# Designing a minibinder against a nitrogen fixation protein

The target is a nitrogen fixation protein from Cereibacter changlensis.

Target sequence: MRFAVASQNFRTVTGHAGKTRRFLVFEATTGLPPQEVERFDLPKDQSIHAFRGDGPHPLDSVGVVIAASAGDGFIRRMAARGVVAVATAETDPALAVSGYLAGTLSPEAPHEHDDAEEACGCAQG

Starting binder: SIRRVKRQIRQIRKLQRNLRSNFKDNVRYLKRQIRKAKKEGSKGAKKQEKLLKYQLRAVKKAYRRNKKRYKRTYRRLKRLLRRLEKKAAQ

The predicted pose of the binder on its target:
């Protein structure tokens, strides 16, 4: 299976998946080490955030997208294309790929911004 | 050409296998994450569970759509191949 790992520096798992134009692409099978087979460096207008069309997109070639964070809109758009989007605290791209297949991938790190704070104020019900 | 159409048929069969394999792995992952989110039960986990369920439904819908599309493409290529082979035998 092919995995796209969001990586603005091409070394670590980074970014907001919808805005990231750079991905490390891995081919991986359960029980074997992941192999980096390609890199995406998409034009500015082809990040998922900027991409308006329903036509083909480079991320359609993968089964999974992994990033440090991913917005609900990105996740929904990828799912509509048949691609699972995953946010994780794991910083090593190859370990993130292996962790997905093994079912041990760490969850997304807590948000440093206050979306949850605004929701906390909703205690008014 | 016959050779080009045969190559396209091999490619579509590969796409059909990959579609099925990727779908199976992704459904397994999503179902596992839904169970984890239910067990945790926190406010954040409940929000995540809702999104995971949406993903599972959307991935299933995309699978069915793509499965039908690839099957239609395969049938069209097989019909084209038969026409080309029949014409070449004249």
């Amino acid at each position: 299976m092919r995995f796209a790992v969001a990586s603005q520096n091409f070394r670590t798992v980074t970014g907001h998946a919808g805005k990231t134009r750079r991905f490390l692409v891995f081919e991986a099978t359960t029980g074997l080490p992941p192999q980096e087979v390609e890199r995406f460096d998409l034009p500015k207008d082809q990040s998922i955030h900027a991409f308006r069309g329903d036509g083909p997109h480079p991320l359609d070639s993968v089964g999974v997208v992994i990033a440090a964070s991913a917005g609900d809109g990105f996740i929904r758009r990828m799912a509509a294309r048949g691609v699972v989007a995953v946010a994780t605290a794991e910083t090593d791209p190859a370990l993130a790929v292996s962790g997905y297949l093994a079912g041990t991938l760490s969850p997304e790190a807590p948000h440093e911004h206050d979306d949850a704070e605004e929701a906390c104020g909703c205690a008014q019900g | 050409s016959i050779r080009r159409v045969k190559r396209q048929i091999r490619q579509i069969r590969k796409l059909q296998r990959n579609l099925r394999s990727n779908f199976k792995d992704n459904v397994r992952y999503l179902k596992r994450q839904i169970r984890k989110a239910k067990k945790e039960g926190s406010k954040g986990a409940k929000k995540q569970e809702k999104l995971l369920k949406y993903q599972l439904r959307a991935v299933k819908k995309a699978y069915r759509r793509n499965k039908k599309r690839y099957k239609r493409t395969y049938r069209r290529l097989k019909r084209l191949l038969r026409r080309l082979e029949k014409k070449a035998a004249q």

All structures and binding changes here are computed predictions, not measurements.

## Variant 1

Q: The starting binder is the first template. What follows from mutating its N to T at position 26 (helix 1) and Y to D at position 54 (helix 2)?

A: A large predicted loss. In the template, N26 hydrogen-bonds to target Y100 and the G63 backbone and touches V84, while binder Y54 lies against target R76. The variant has no reliably modelled placement, and neither mutation can be singled out.

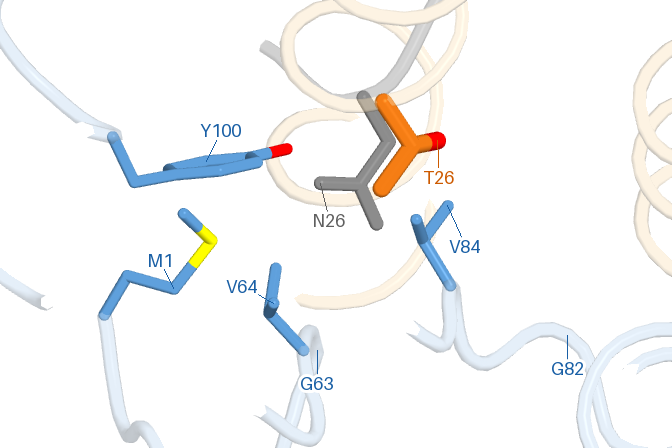
N to T at position 26 near target G63, V84 and Y100, with the old side chain gray, the new one orange and target residues blue. These views use one predicted model apiece and draw its polar contacts as dashes; the discussion ignores those that don't recur across predictions.

## Variant 2

Q: How does the binder respond to L to N at position 19, in helix 1?

A: The mutation is predicted to be neutral. Neither side chain keeps steady contact with the target, which probably explains the tolerance.

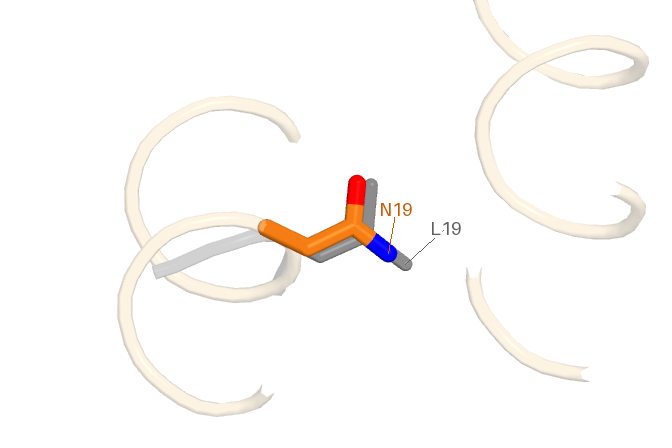
L to N at position 19, with no target residue near enough to draw.

## Variant 3

Q: What about L to R at position 51 with A to N at position 62, both in helix 2?

A: The predicted effect is negative. Binder L51 touches target I75 and R76; arginine keeps I75 and forms a salt bridge with D72. Binder A62 only grazes the target's A79–G82 stretch, whereas asparagine presses against G82. Crowding there may outweigh the salt bridge, though the mutations are not separated.

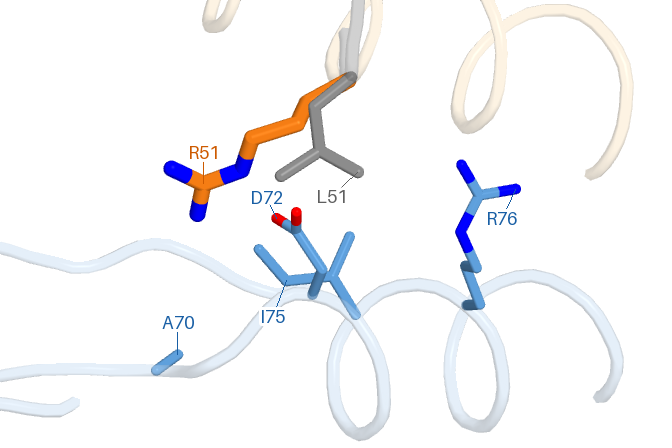
L to R at position 51, near target D72, I75 and R76.

## Variant 4

Q: How do L to E at position 51 and V to I at position 59 fare in helix 2?

A: The pair is predicted to be neutral. Binder E51 forms a salt bridge with target R76 but approaches the negative D72, so attraction and repulsion may cancel. Binder I59 trades valine's contact with target A79 for G82, V83 and V84.

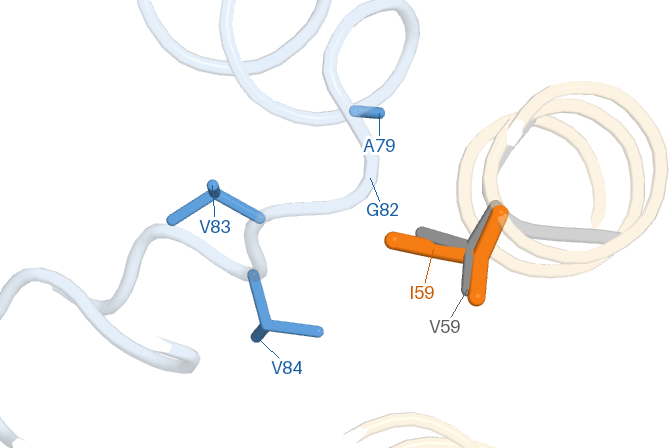
V to I at position 59, near target A79, G82, V83 and V84.

## Variant 5

Q: What happens with D to V at position 25 and N to W at position 26, in helix 1?

A: They are predicted to be strongly deleterious. Binder D25 originally touches target M1, with N26 beside G63, V84 and Y100, but the variant finds no dependable docking position. Tryptophan may be too bulky, although the valine could also contribute.

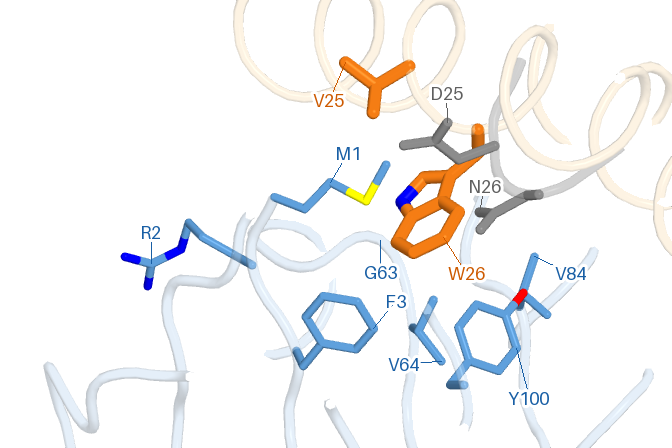
D to V at position 25 and N to W at position 26, near target M1, G63, V84 and Y100.

## Variant 6

Q: What comes of L to M at position 19 with N to L at position 26?

A: A large predicted gain, making this the new template. Binder M19 reaches target D60, where leucine had no steady partner. Binder L26 gives up asparagine's hydrogen bonds and nestles against target M1, G63 and V84, a largely nonpolar patch.

The binder also shifts: its I12 meets target P56 and its L15 meets D60 and S61, while its L30, L51 and Y54 leave target V84, I75 and R76, respectively. The gain may reflect this whole rearrangement, and the credit belongs to the pair.

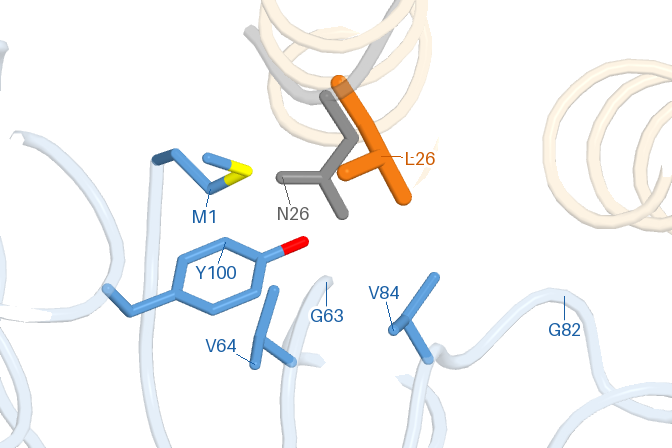
N to L at position 26, near target M1, G63 and V84, with the old binder overlaid on the new pose.

## Variant 7

Q: On this template, what does A to V at position 62 do?

A: The predicted effect is strongly negative. Where alanine skims the surface, valine bears on target A80, R81 and G82, and binder I12 loses target P56. The branched side chain probably props the helix away from the target.

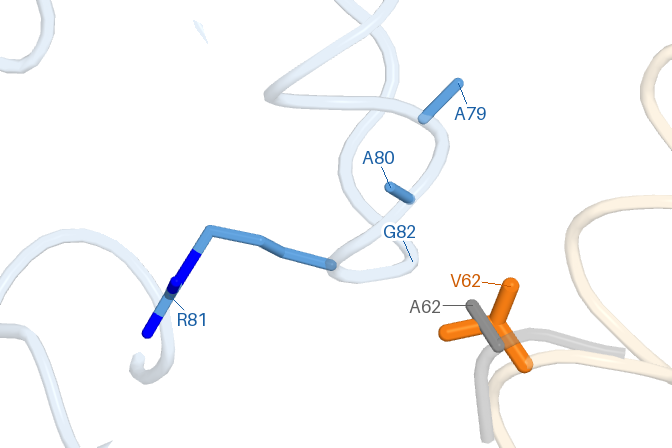
A to V at position 62, facing target A79, A80, R81 and G82.

## Variant 8

Q: How does L to Q at position 26 perform alongside Y to F at position 70, in helix 2?

A: The combination is predicted to be deleterious. Binder Q26 keeps target M1 and hydrogen-bonds to the G63 backbone, but loses V84. Binder F70 retains target P56 but, lacking tyrosine's hydroxyl, loses the hydrogen bond to D60. Binder I12 also leaves target P56. Either mutation could be responsible.

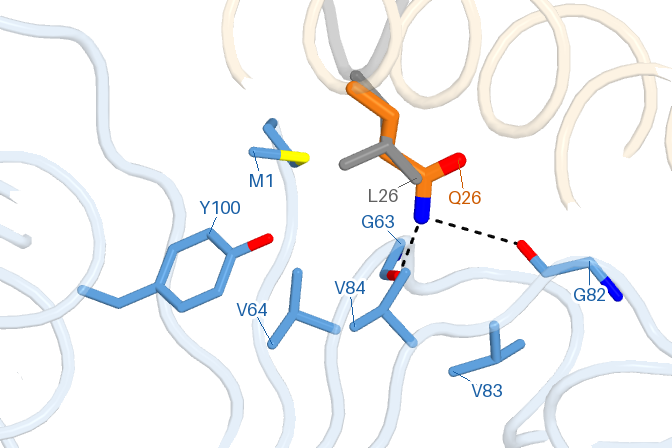
L to Q at position 26, near target M1, G63 and V84.

## Variant 9

Q: What is the effect of L to M at position 15 and N to L at position 18, in helix 1?

A: The pair is predicted to be beneficial and joins the template. Binder M15 keeps target D60 and S61 and adds P58, while L18 touches target R2 and S61 as asparagine did. Elsewhere, binder A62 meets target R81, and binder R69 reaches target G55 while nearing the like-charged R81. Better nonpolar coverage may help, as may leucine's preference for helices.

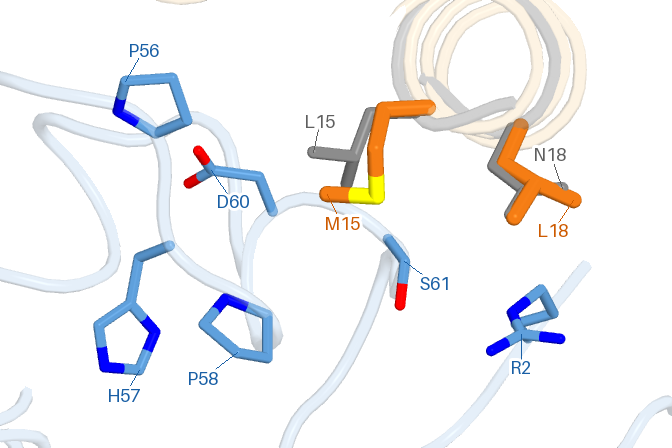
L to M at position 15 and N to L at position 18, near target R2, P58, D60 and S61.

## Variant 10

Q: Does K to R at position 14, in helix 1, matter?

A: The predicted effect is neutral. Lysine has no steady partner; arginine forms a salt bridge with target E38 but sits near the positive R2, which may offset it.

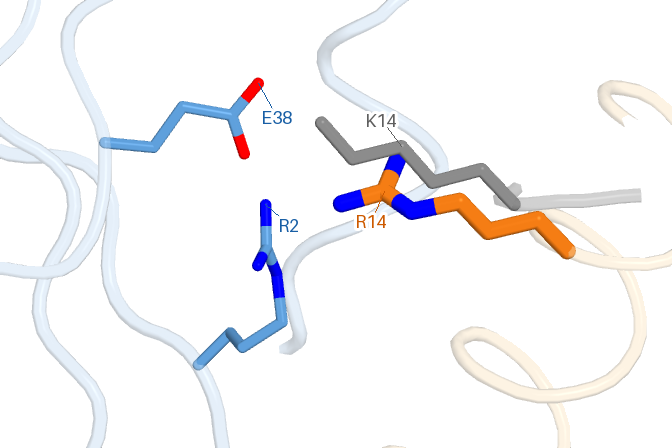
K to R at position 14, near target R2 and E38.

## Variant 11

Q: What results from A to G at position 62?

A: A predicted gain, and the template takes the mutation. Alanine rests against target A80 and R81, whereas glycine hardly brushes that stretch, and binder N66 gains a hydrogen bond to target D60. Glycine usually destabilizes helices, but here removing the methyl group plausibly lets helix 2 settle better.

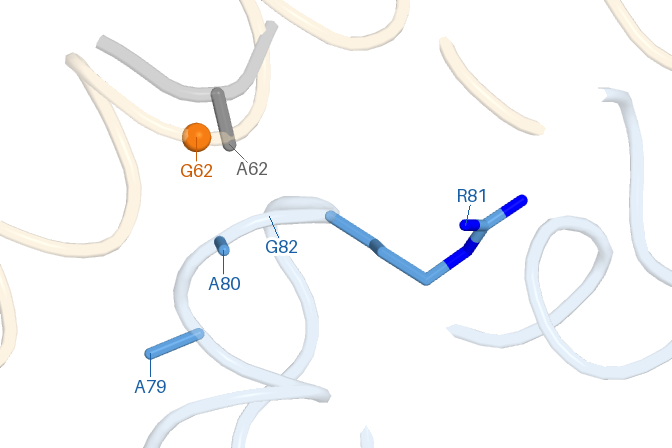
A to G at position 62, facing target A79, A80, R81 and G82.

## Variant 12

Q: What about D to E at position 25 with L to N at position 26?

A: Together they are predicted to be neutral, so the template stays. Binder E25 touches target M1 without aspartate's hydrogen bond to its backbone. Binder N26 keeps target M1, loses V84 and hydrogen-bonds to the G63 backbone. Leucine therefore appears dispensable in this setting, a caution against crediting it alone for variant 6.

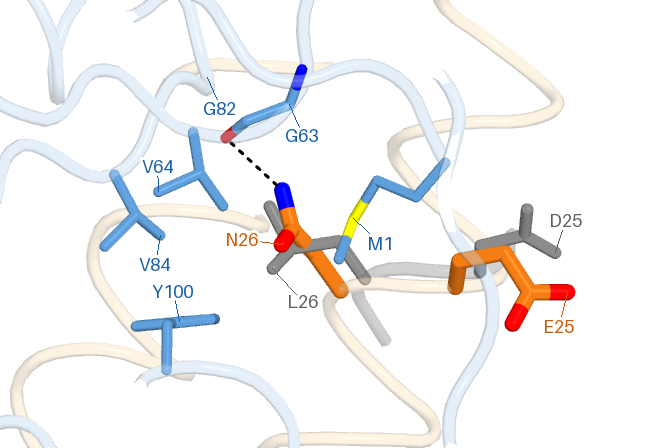
D to E at position 25 and L to N at position 26, near target M1, G63 and V84.

## Variant 13

Q: How does R to N at position 69, in helix 2, turn out?

A: Predicted binding is about unchanged. Both residues hydrogen-bond to the backbone of target D54. Asparagine also bonds to its side chain and avoids the positive R81, but loses contact with G55, perhaps an even trade.

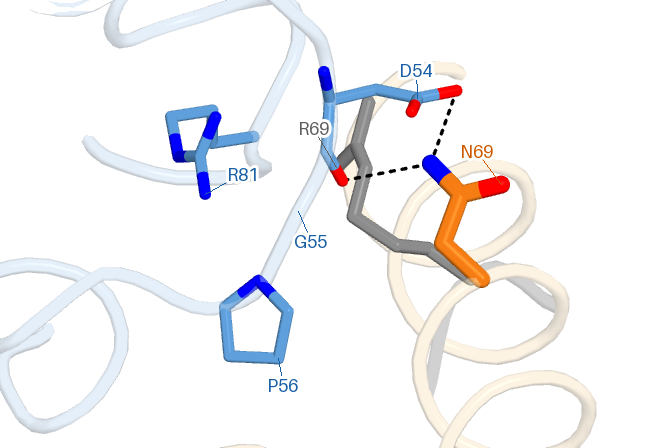
R to N at position 69, near target D54, G55 and R81.

## Variant 14

Q: What does L to K at position 51 do?

A: It is predicted to be neutral. In the shifted pose, leucine merely grazes target P107 and lysine has no lasting contact, so little seems at stake.

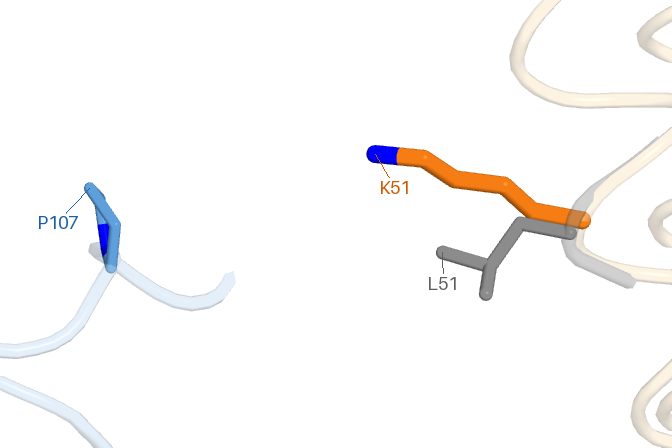
L to K at position 51, near target P107.

## Variant 15

Q: What follows from Q to K at position 48 and G to N at position 62, in helix 2?

A: A predicted loss. Binder position 48 stays peripheral, moving from near target P107 and E108 toward G103 and S106. Binder N62 contacts target A79 and A80 and hydrogen-bonds to the A79 backbone, but binder L26 loses target G63 and binder N66 loses its bond to target D60. Bulk at 62 is the likelier cause, given variants 7 and 11.

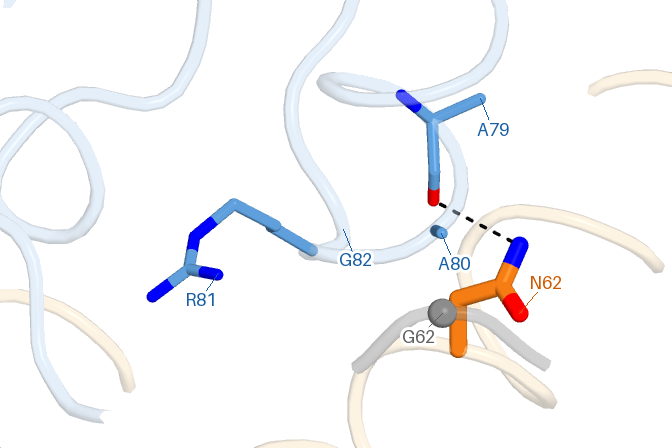
G to N at position 62, facing target A79, A80, R81 and G82.

## Variant 16

Q: How do M to I at position 15 and L to F at position 18 compare with the template?

A: Their predicted effect is neutral. Binder I15 keeps target D60 and S61 but loses P58, and F18 touches target R2 and S61 just as leucine does. These positions seem to accept different hydrophobic shapes.

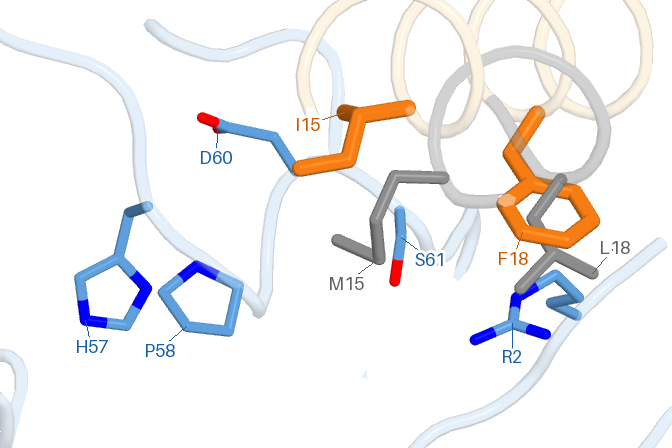
M to I at position 15 and L to F at position 18, near target R2, P58, D60 and S61.

## What this target wants from a binder

The best design is variant 11, a large predicted gain over the start, with a confidently modelled interface. It carries M15, L18, M19, L26 and G62.

Final binder: SIRRVKRQIRQIRKMQRLMRSNFKDLVRYLKRQIRKAKKEGSKGAKKQEKLLKYQLRAVKKGYRRNKKRYKRTYRRLKRLLRRLEKKAAQ

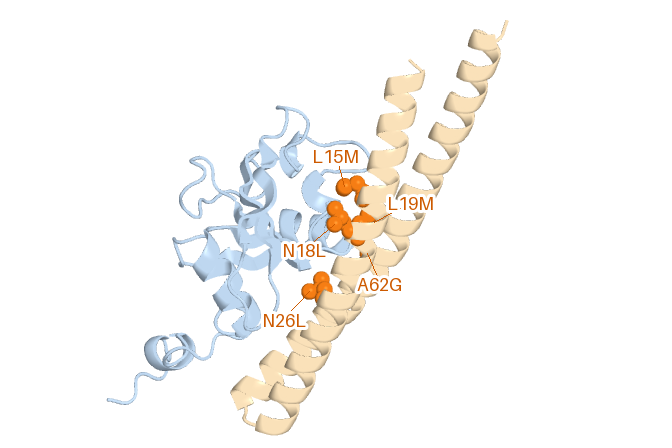
The final complex, with the target pale blue, the binder pale orange and side chains that differ from the start as orange spheres.

On helix 1, the predictions favor hydrophobic side chains at 15, 18 and 19, against target R2, P58, D60 and S61. They favor leucine at 26, beside target M1, G63 and V84, with asparagine tolerated alongside E25. Binder N22, D25 and Y29 hydrogen-bond to the target's backbone, and I12 touches target P56, though none is tested alone.

On helix 2, the clearest preference is for glycine at 62, opposite target A79–G82. The favored design also has N66 and Y70 hydrogen-bonding to target D60, V59 against target G82 and T73 against target P56. Position 69 accepts arginine or asparagine for bonding to target D54.

The predictions argue against anything larger than alanine at 62. They also disfavor threonine, tryptophan or glutamine at 26 and phenylalanine at 70, though each appears only with another mutation. New salt bridges from positions 14 and 51 come with no predicted gain.